Scientist: How can a small protein grip a site made mostly of loops, where greasy side chains lie among charges and exposed backbone? The target is a dinitrogenase iron-molybdenum cofactor biosynthesis domain-containing protein from Spirochaetota.

Its sequence is: MKTAITIWNGRVAPVFDVARQCLLIENESRLEVPIPDGSAAFKASFFGDHSVSRVLCGAISREYENALVVSGIEVISFIAGPLEQVLDAWRAGNLVQAHFSMPGCGCRRRRCRNRGQGHSLNR

Our 88-residue minibinder starts as: QTALEWLMKKYNLSEEEAGMDLLAYVVMALNEGGFSFDPFNLSEEMKKVLRKAIKQLAKIEGFEEFINSDEFDDFAEELTEEAEKLYQ

The predicted pose of the binder on its target:
Amino acid sequence: MKTAITIWNGRVAPVFDVARQCLLIENESRLEVPIPDGSAAFKASFFGDHSVSRVLCGAISREYENALVVSGIEVISFIAGPLEQVLDAWRAGNLVQAHFSMPGCGCRRRRCRNRGQGHSLNR
Amino acid sequence: QTALEWLMKKYNLSEEEAGMDLLAYVVMALNEGGFSFDPFNLSEEMKKVLRKAIKQLAKIEGFEEFINSDEFDDFAEELTEEAEKLYQ
Repeated sequence: MKTAITIWNGRVAPVFDVARQCLLIENESRLEVPIPDGSAAFKASFFGDHSVSRVLCGAISREYENALVVSGIEVISFIAGPLEQVLDAWRAGNLVQAHFSMPGCGCRRRRCRNRGQGHSLNR
Repeated sequence: QTALEWLMKKYNLSEEEAGMDLLAYVVMALNEGGFSFDPFNLSEEMKKVLRKAIKQLAKIEGFEEFINSDEFDDFAEELTEEAEKLYQ
């Protein structure tokens, strides 16, 4: 199982869409590689070519999120914080409890209403 | 204390780095609104919308409270509507 985490300046990259570097993690090894500029499909292909099955990242637009998911890559998004602290929390299985989720993210608020979903809620 | 100042102090960031964090909140707002866009194919009009949104957030006082409030939900809804008009 290989996990990629987008990084910037010693932190989880704030915005996946424009992140230029990631850390590839498999077992005890880690390798920093550049992320090429490109469309959502191109970036999903890049991660697939590196055998990545999971991405940890910051903010991500729907287009990029969907492309990763369609390619079979699990997305753990809206994470913020220093890289090593985030990694430690993730490996310990308590990433959410350690408060590395961006403030305000989640489906508890009205902005999480399902726009454009089935008619029963929005028409 | 403005959101820009708060982010800089909380995370020991330069102004540029805090600006990137503000962009992350703009992206969060658009994602929660269900808006899809390609950051490598942005119109000049959409770039203006994003820069305006970042500027609006940068000036908010009590930013952590704002992000968790109905005011942020209103901001996100208005931003998404503005963006949708540009992309039809």

Colleague: It has to cover the greasy parts while finding partners for the polar ones. Each round mutates the binder, working from the best design so far. All structures and binding effects here are computed and would need experimental confirmation.

Scientist: Is Ile67 to Asn expected to raise or lower affinity?

Colleague: Expected to lower it. Ile67, in the binder's fourth helix, grazes the target's Pro103 and Gly104. Asn rests against Pro103, but a polar amide is probably a poorer neighbour for that nonpolar ring.

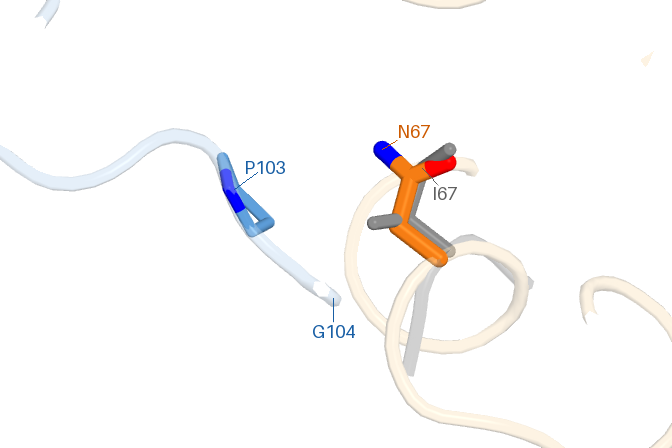
Ile67 to Asn near the target's Pro103 and Gly104, with the old side chain gray, the new one orange and target residues blue. In every panel, a dashed line is a polar contact in that particular model; a bond that most other predictions lack is treated as absent in the text.

Scientist: Should I expect Ala24 to Ile to leave binding intact, or change it?

Colleague: Change it, much for the worse in the prediction. Ala24, in the binder's second helix, nestles against the target's Pro14 and Met102. With Ile, no dependable complex emerges, suggesting too little room for a branched side chain.

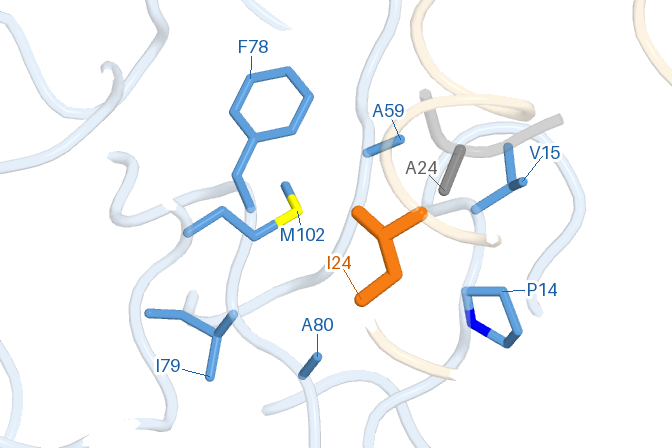
Ala24 to Ile, with the target's Pro14, Val15, Phe78 and Met102.

Scientist: Tell me whether Ser36 to Pro binds better or worse than the best design so far.

Colleague: Far worse, as modelled. Ser36 sits in a binder loop and only brushes the target's Arg62 and Glu63, yet Pro leaves the binding position uncertain. Those light contacts don't explain it; the loop's shape may depend on serine.

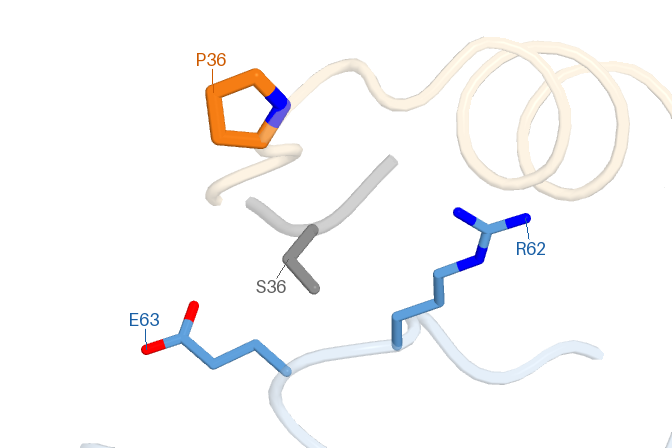
Ser36 to Pro beside the target's Arg62 and Glu63.

Scientist: Is Phe37 to Ile expected to strengthen or weaken binding?

Colleague: Expected to weaken it greatly. Phe37, in the same loop, lies against the target's Ser61, and the Ile variant has no reliable placement. Both are hydrophobic, so the ring's size or flatness probably matters.

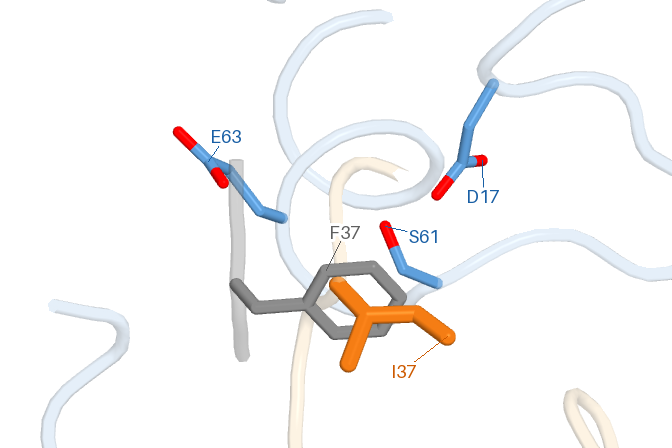
Phe37 to Ile near the target's Asp17, Ser61 and Glu63.

Scientist: Should Val27 to Ala change binding?

Colleague: Yes, a large loss is predicted. Val27, on the second helix, fits against the target's Ala59 and Ile60. Ala gives no trustworthy complex, perhaps because a lone methyl cannot fill that space as valine does.

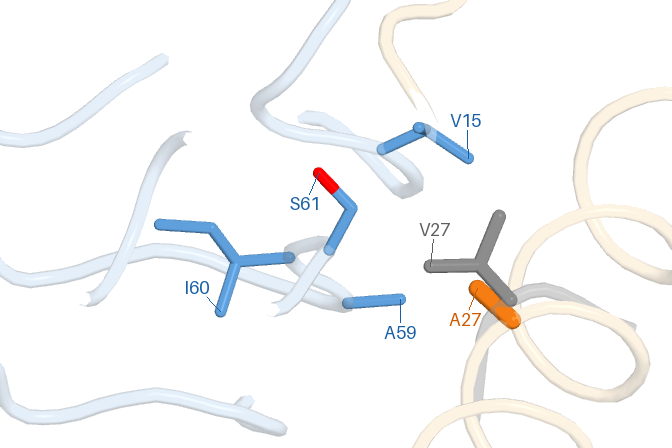
Val27 to Ala, laid onto the earlier design's pose, with the target's Val15, Ala59, Ile60 and Ser61.

Scientist: Does Met28 to Gln leave binding better or worse?

Colleague: Much worse, by prediction. Met28 reaches a hydrophobic patch formed by the target's Phe78, Met102 and Cys105. Gln is similar in length, but its binding position is unresolved. Burying an amide there likely sheds water without repaying the cost.

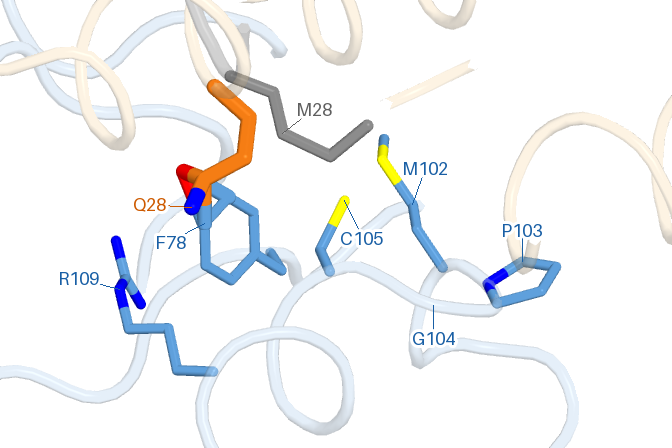
Met28 to Gln among the target's Phe78, Met102 and Cys105.

Scientist: Is Asn31 to Trp expected to enhance or reduce affinity?

Colleague: Expected to reduce it sharply. The binder's Asn31 hydrogen-bonds to the backbone of the target's Ile60, leans on its Arg62 and bonds to that arginine through its own backbone. Trp yields no credible complex, plausibly because it is too bulky.

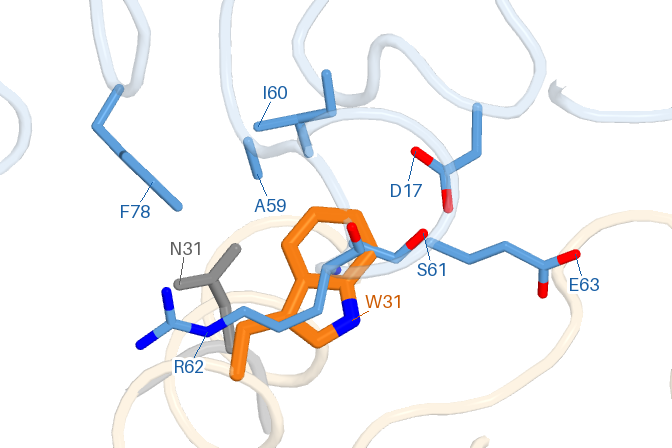
Asn31 to Trp, laid onto the earlier design's pose, near the target's Ile60, Ser61 and Arg62.

Scientist: Should I expect Asn31 to Ser to leave binding intact?

Colleague: Yes, predicted binding is about equal. Ser keeps the backbone bond to the target's Arg62 but gives up the other contacts. A small polar residue seems tolerable in this design, but with no gain, Asn stays.

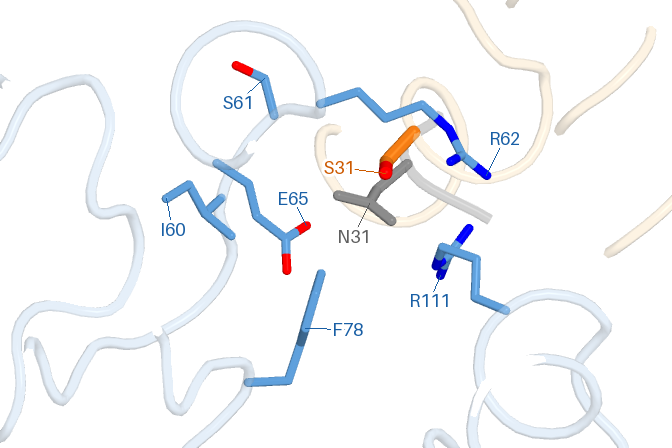
Asn31 to Ser near the target's Ile60, Ser61 and Arg62.

Scientist: Tell me whether Phe72 to Ala binds better or worse.

Colleague: Far worse, the prediction says, with no clear placement on the target. Phe72, in the binder's fifth helix, has no consistent target contact, so the interface doesn't explain this. Its ring may support the binder's own fold.

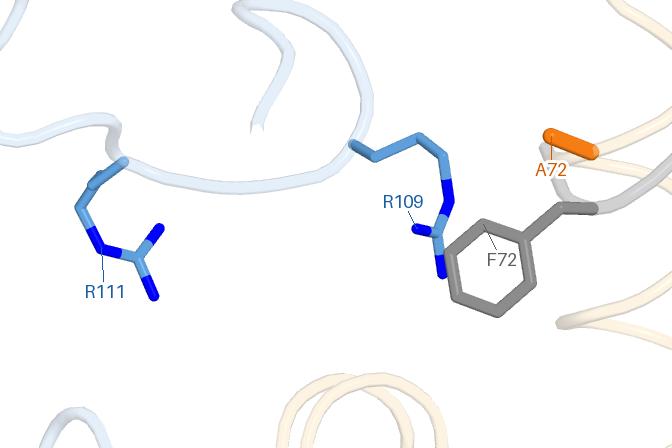
Phe72 to Ala, with the target's Arg109 and Arg111.

Scientist: Is Val27 to Leu expected to help or hurt affinity?

Colleague: Expected to hurt it badly. Valine's fit against the target's Ala59 and Ile60 gives way to an uncertain complex. With both smaller Ala and larger Leu disfavoured, this spot seems to select for shape as well as greasiness.

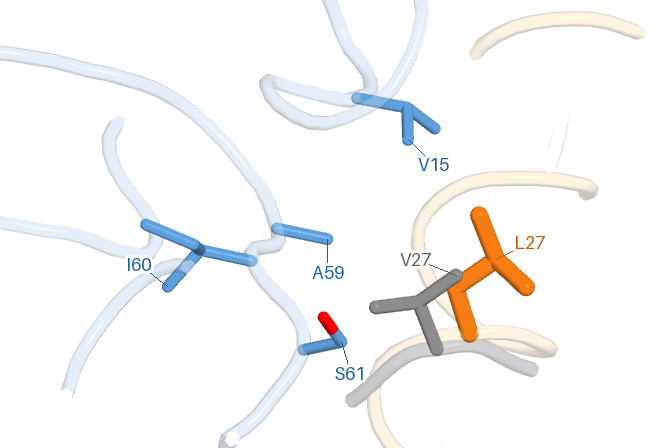
Val27 to Leu beside the target's Val15, Ala59, Ile60 and Ser61.

Scientist: Should Ser36 to Asp change binding?

Colleague: Yes, modelled binding falls steeply, with no dependable arrangement. Asp would put a negative charge where serine skims the target's Glu63, though repulsion cannot be the whole story, since uncharged Pro also fares poorly.

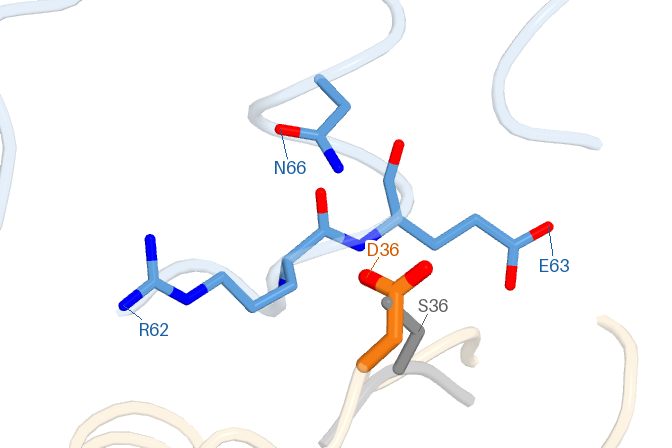
Ser36 to Asp, laid onto the earlier design's pose, near the target's Arg62 and Glu63.

Scientist: And Ser36 to Tyr, better or worse?

Colleague: Predicted to be far worse, again without a settled position. Tyr keeps a hydroxyl but adds a large ring beside the target's Arg62 and Glu63. Taken together, the replacements suggest this loop needs something small, neutral and flexible.

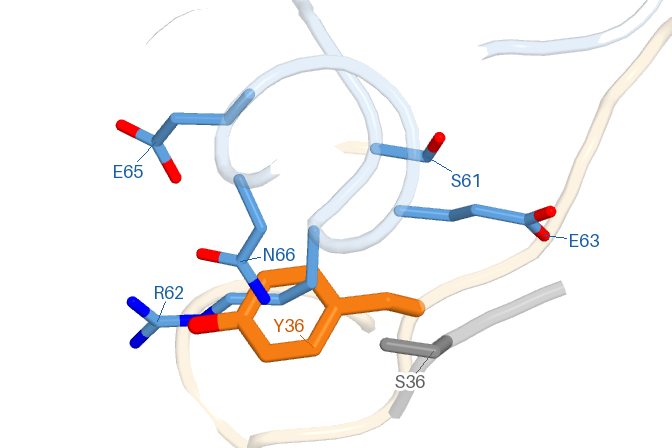
Ser36 to Tyr, laid onto the earlier design's pose, near the target's Arg62, Glu63 and Asn66.

Scientist: Is Phe40 to Asn expected to raise or lower affinity?

Colleague: Expected to raise it greatly, making this the best design so far. In the binder's loop, Phe40 merely rests on the target's Gly38. Asn hydrogen-bonds to the target's Tyr64 and Asp17 backbone, so this edge apparently suits an amide better than a ring. Elsewhere, the binder's Val27 meets the target's Ser61, Glu32 forms a salt bridge with the target's Arg109, and Asp38 bonds to the target's Tyr64.

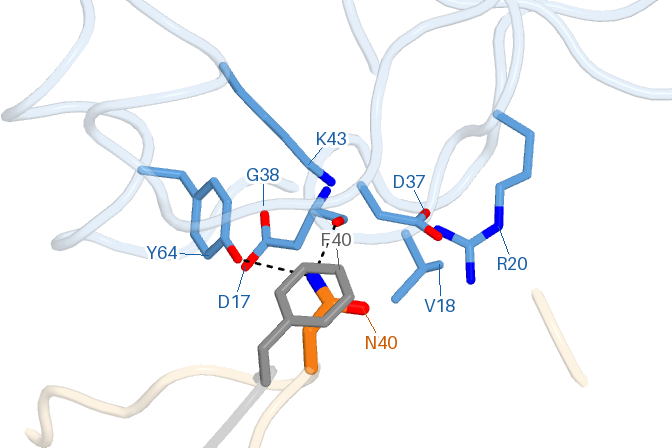
Phe40 to Asn among the target's Asp17, Gly38 and Tyr64.

Scientist: With Asn40 carried forward, should Glu32 to Leu change binding?

Colleague: Yes, for the worse in the model. Leu cannot make that salt bridge from the second helix and only skims the target's Gly104 and nearby arginines. The binder's Asn31 gains contacts while Tyr11, Asp21 and Val27 lose some. This positive patch probably prefers an acid.

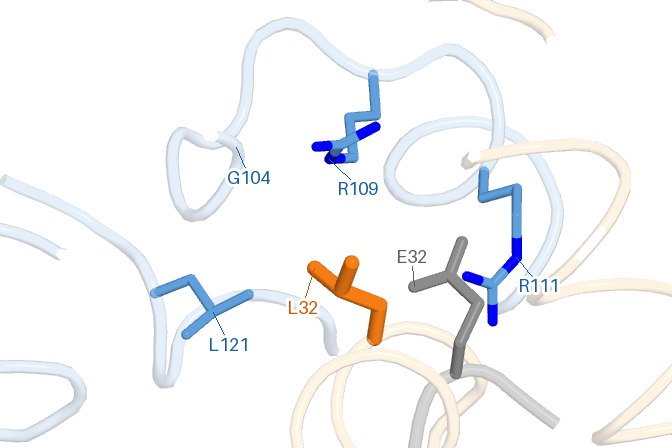
Glu32 to Leu near the target's Gly104, Arg109 and Arg111.

Scientist: Tell me whether Gly34 to Phe binds better or worse.

Colleague: Much worse, as computed. The binder's loop glycine hardly reaches the target's Arg62, whereas Phe lies against it. The binder's Glu16 also meets the target's Trp8, but contacts with the target's Ala80, Pro14 and Ser61 disappear. The ring may shift the binder, or the turn may need glycine's flexibility.

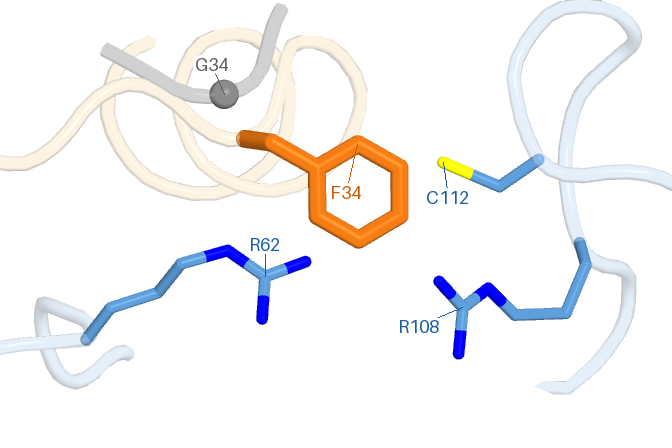
Gly34 to Phe near the target's Arg62, Arg108 and Cys112.

Scientist: Is Glu17 to Met expected to strengthen or weaken binding?

Colleague: Expected to weaken it greatly. Glu17, early in the second helix, lies against the target's Trp8 and hydrogen-bonds to its Asn9. Met touches both but loses the bond, and distant contacts with the target's Ser61, Arg62 and Arg109 go too. That bond may help hold the helix in register.

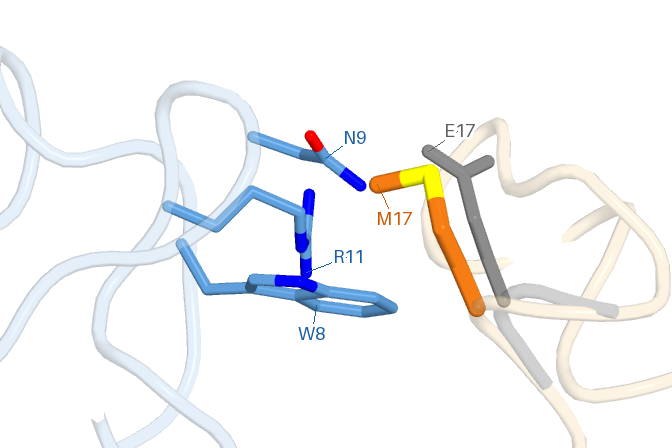
Glu17 to Met beside the target's Trp8, Asn9 and Arg11.

Scientist: Should I expect Asp21 to Tyr to leave binding intact, or change it?

Colleague: Change it, for the better by prediction, so this becomes the best design so far. Asp21, on the second helix, salt-bridges to the target's Arg11 and touches its Pro14. Tyr hydrogen-bonds to Arg11, keeps Pro14 and reaches the target's Ala80, probably gaining by adding nonpolar surface while retaining a polar partner. The binder's Tyr25 and Ser36 also gain bonds to target backbone, though its Ala24 and Met28 lose some packing.

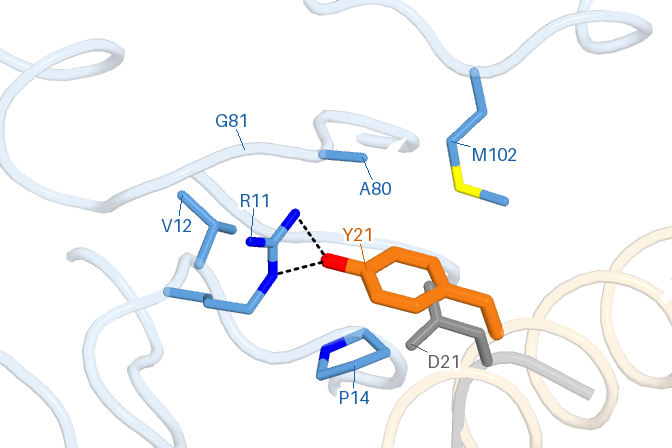
Asp21 to Tyr among the target's Arg11, Pro14 and Ala80.

Scientist: With Asn40 and Tyr21 in place, is Asn31 to Ser better or worse?

Colleague: Predicted to be worse. Asn31 now bonds to the backbone of the target's Ile60 and Arg62 and lies against its Ser61 and Arg62. Ser retains only its own backbone bond to Arg62, and the binder's Glu64 leaves the target's Pro103. This mutation is neutral in the starting design, perhaps because Asn does less there.

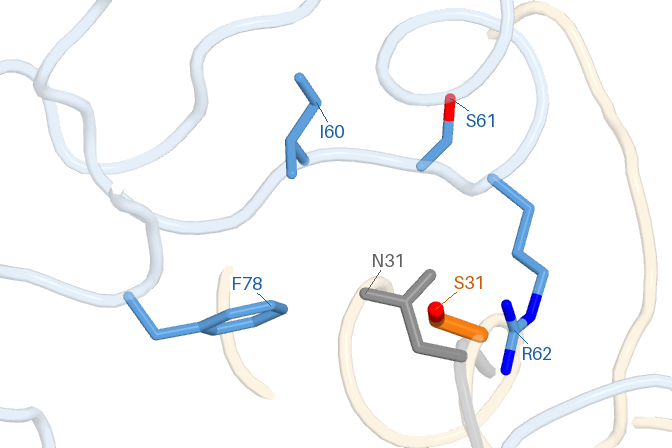
Asn31 to Ser beside the target's Ile60, Ser61, Arg62 and Phe78.

Scientist: Is Glu32 to Gly expected to enhance or reduce affinity?

Colleague: Expected to reduce it. The salt bridge to the target's Arg109 vanishes, leaving glancing contact with its Arg62 and Arg111, and the binder's Asn31, Pro39 and Asn40 lose contacts. Leu costs affinity too, so the missing charge is the likeliest shared cause.

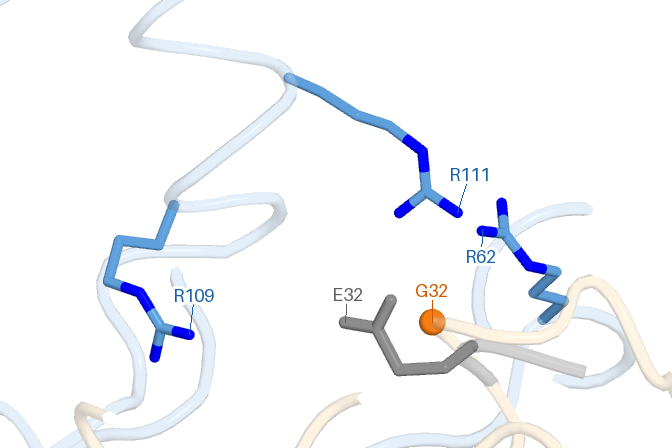
Glu32 to Gly near the target's Arg62, Arg109 and Arg111.

Scientist: Which design comes out best overall?

Colleague: The one carrying Phe40 to Asn and Asp21 to Tyr. It is predicted to bind far better than the start, with a confidently modelled interface.

Its sequence is: QTALEWLMKKYNLSEEEAGMYLLAYVVMALNEGGFSFDPNNLSEEMKKVLRKAIKQLAKIEGFEEFINSDEFDDFAEELTEEAEKLYQ

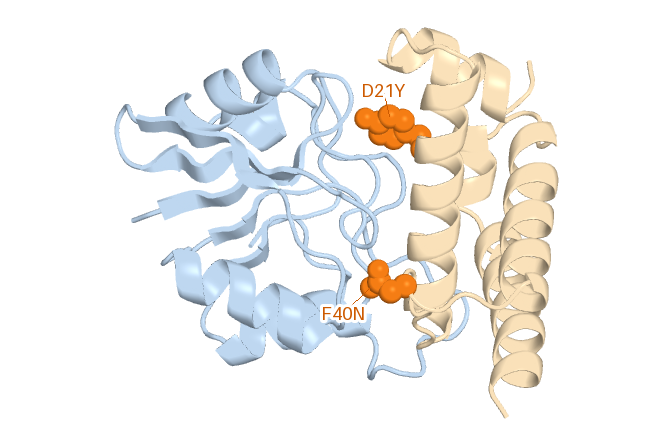
The whole final complex, with the target pale blue, the binder pale orange and the side chains that differ from the start as orange spheres.

Scientist: So what does this target want from a binder?

Colleague: The predictions favor a helix with a closely fitted nonpolar face: small Ala24 against the target's Met102, Val27 against its Ala59 and Ile60, and Met28 against its Phe78 and Cys105.

Around that face, they favor matched polar groups. The binder's Glu17 pairs with the target's Asn9, Tyr21 with its Arg11 and neighbouring nonpolar surface, Asn31 with its Ile60 and Arg62 backbone, and Glu32 with its Arg109. The binder's position 40 prefers an amide to a ring, although its partner varies: in the final model it bonds to the backbone of the target's Gly38.

They disfavor extra bulk at binder positions 24 and 31, resizing Val27, a polar residue at 28 or 67, and removing the acid at 17 or 32. They also favor keeping the binder's Gly34, Ser36, Phe37 and Phe72, where even residues with little or no target contact may hold the shape that binding needs.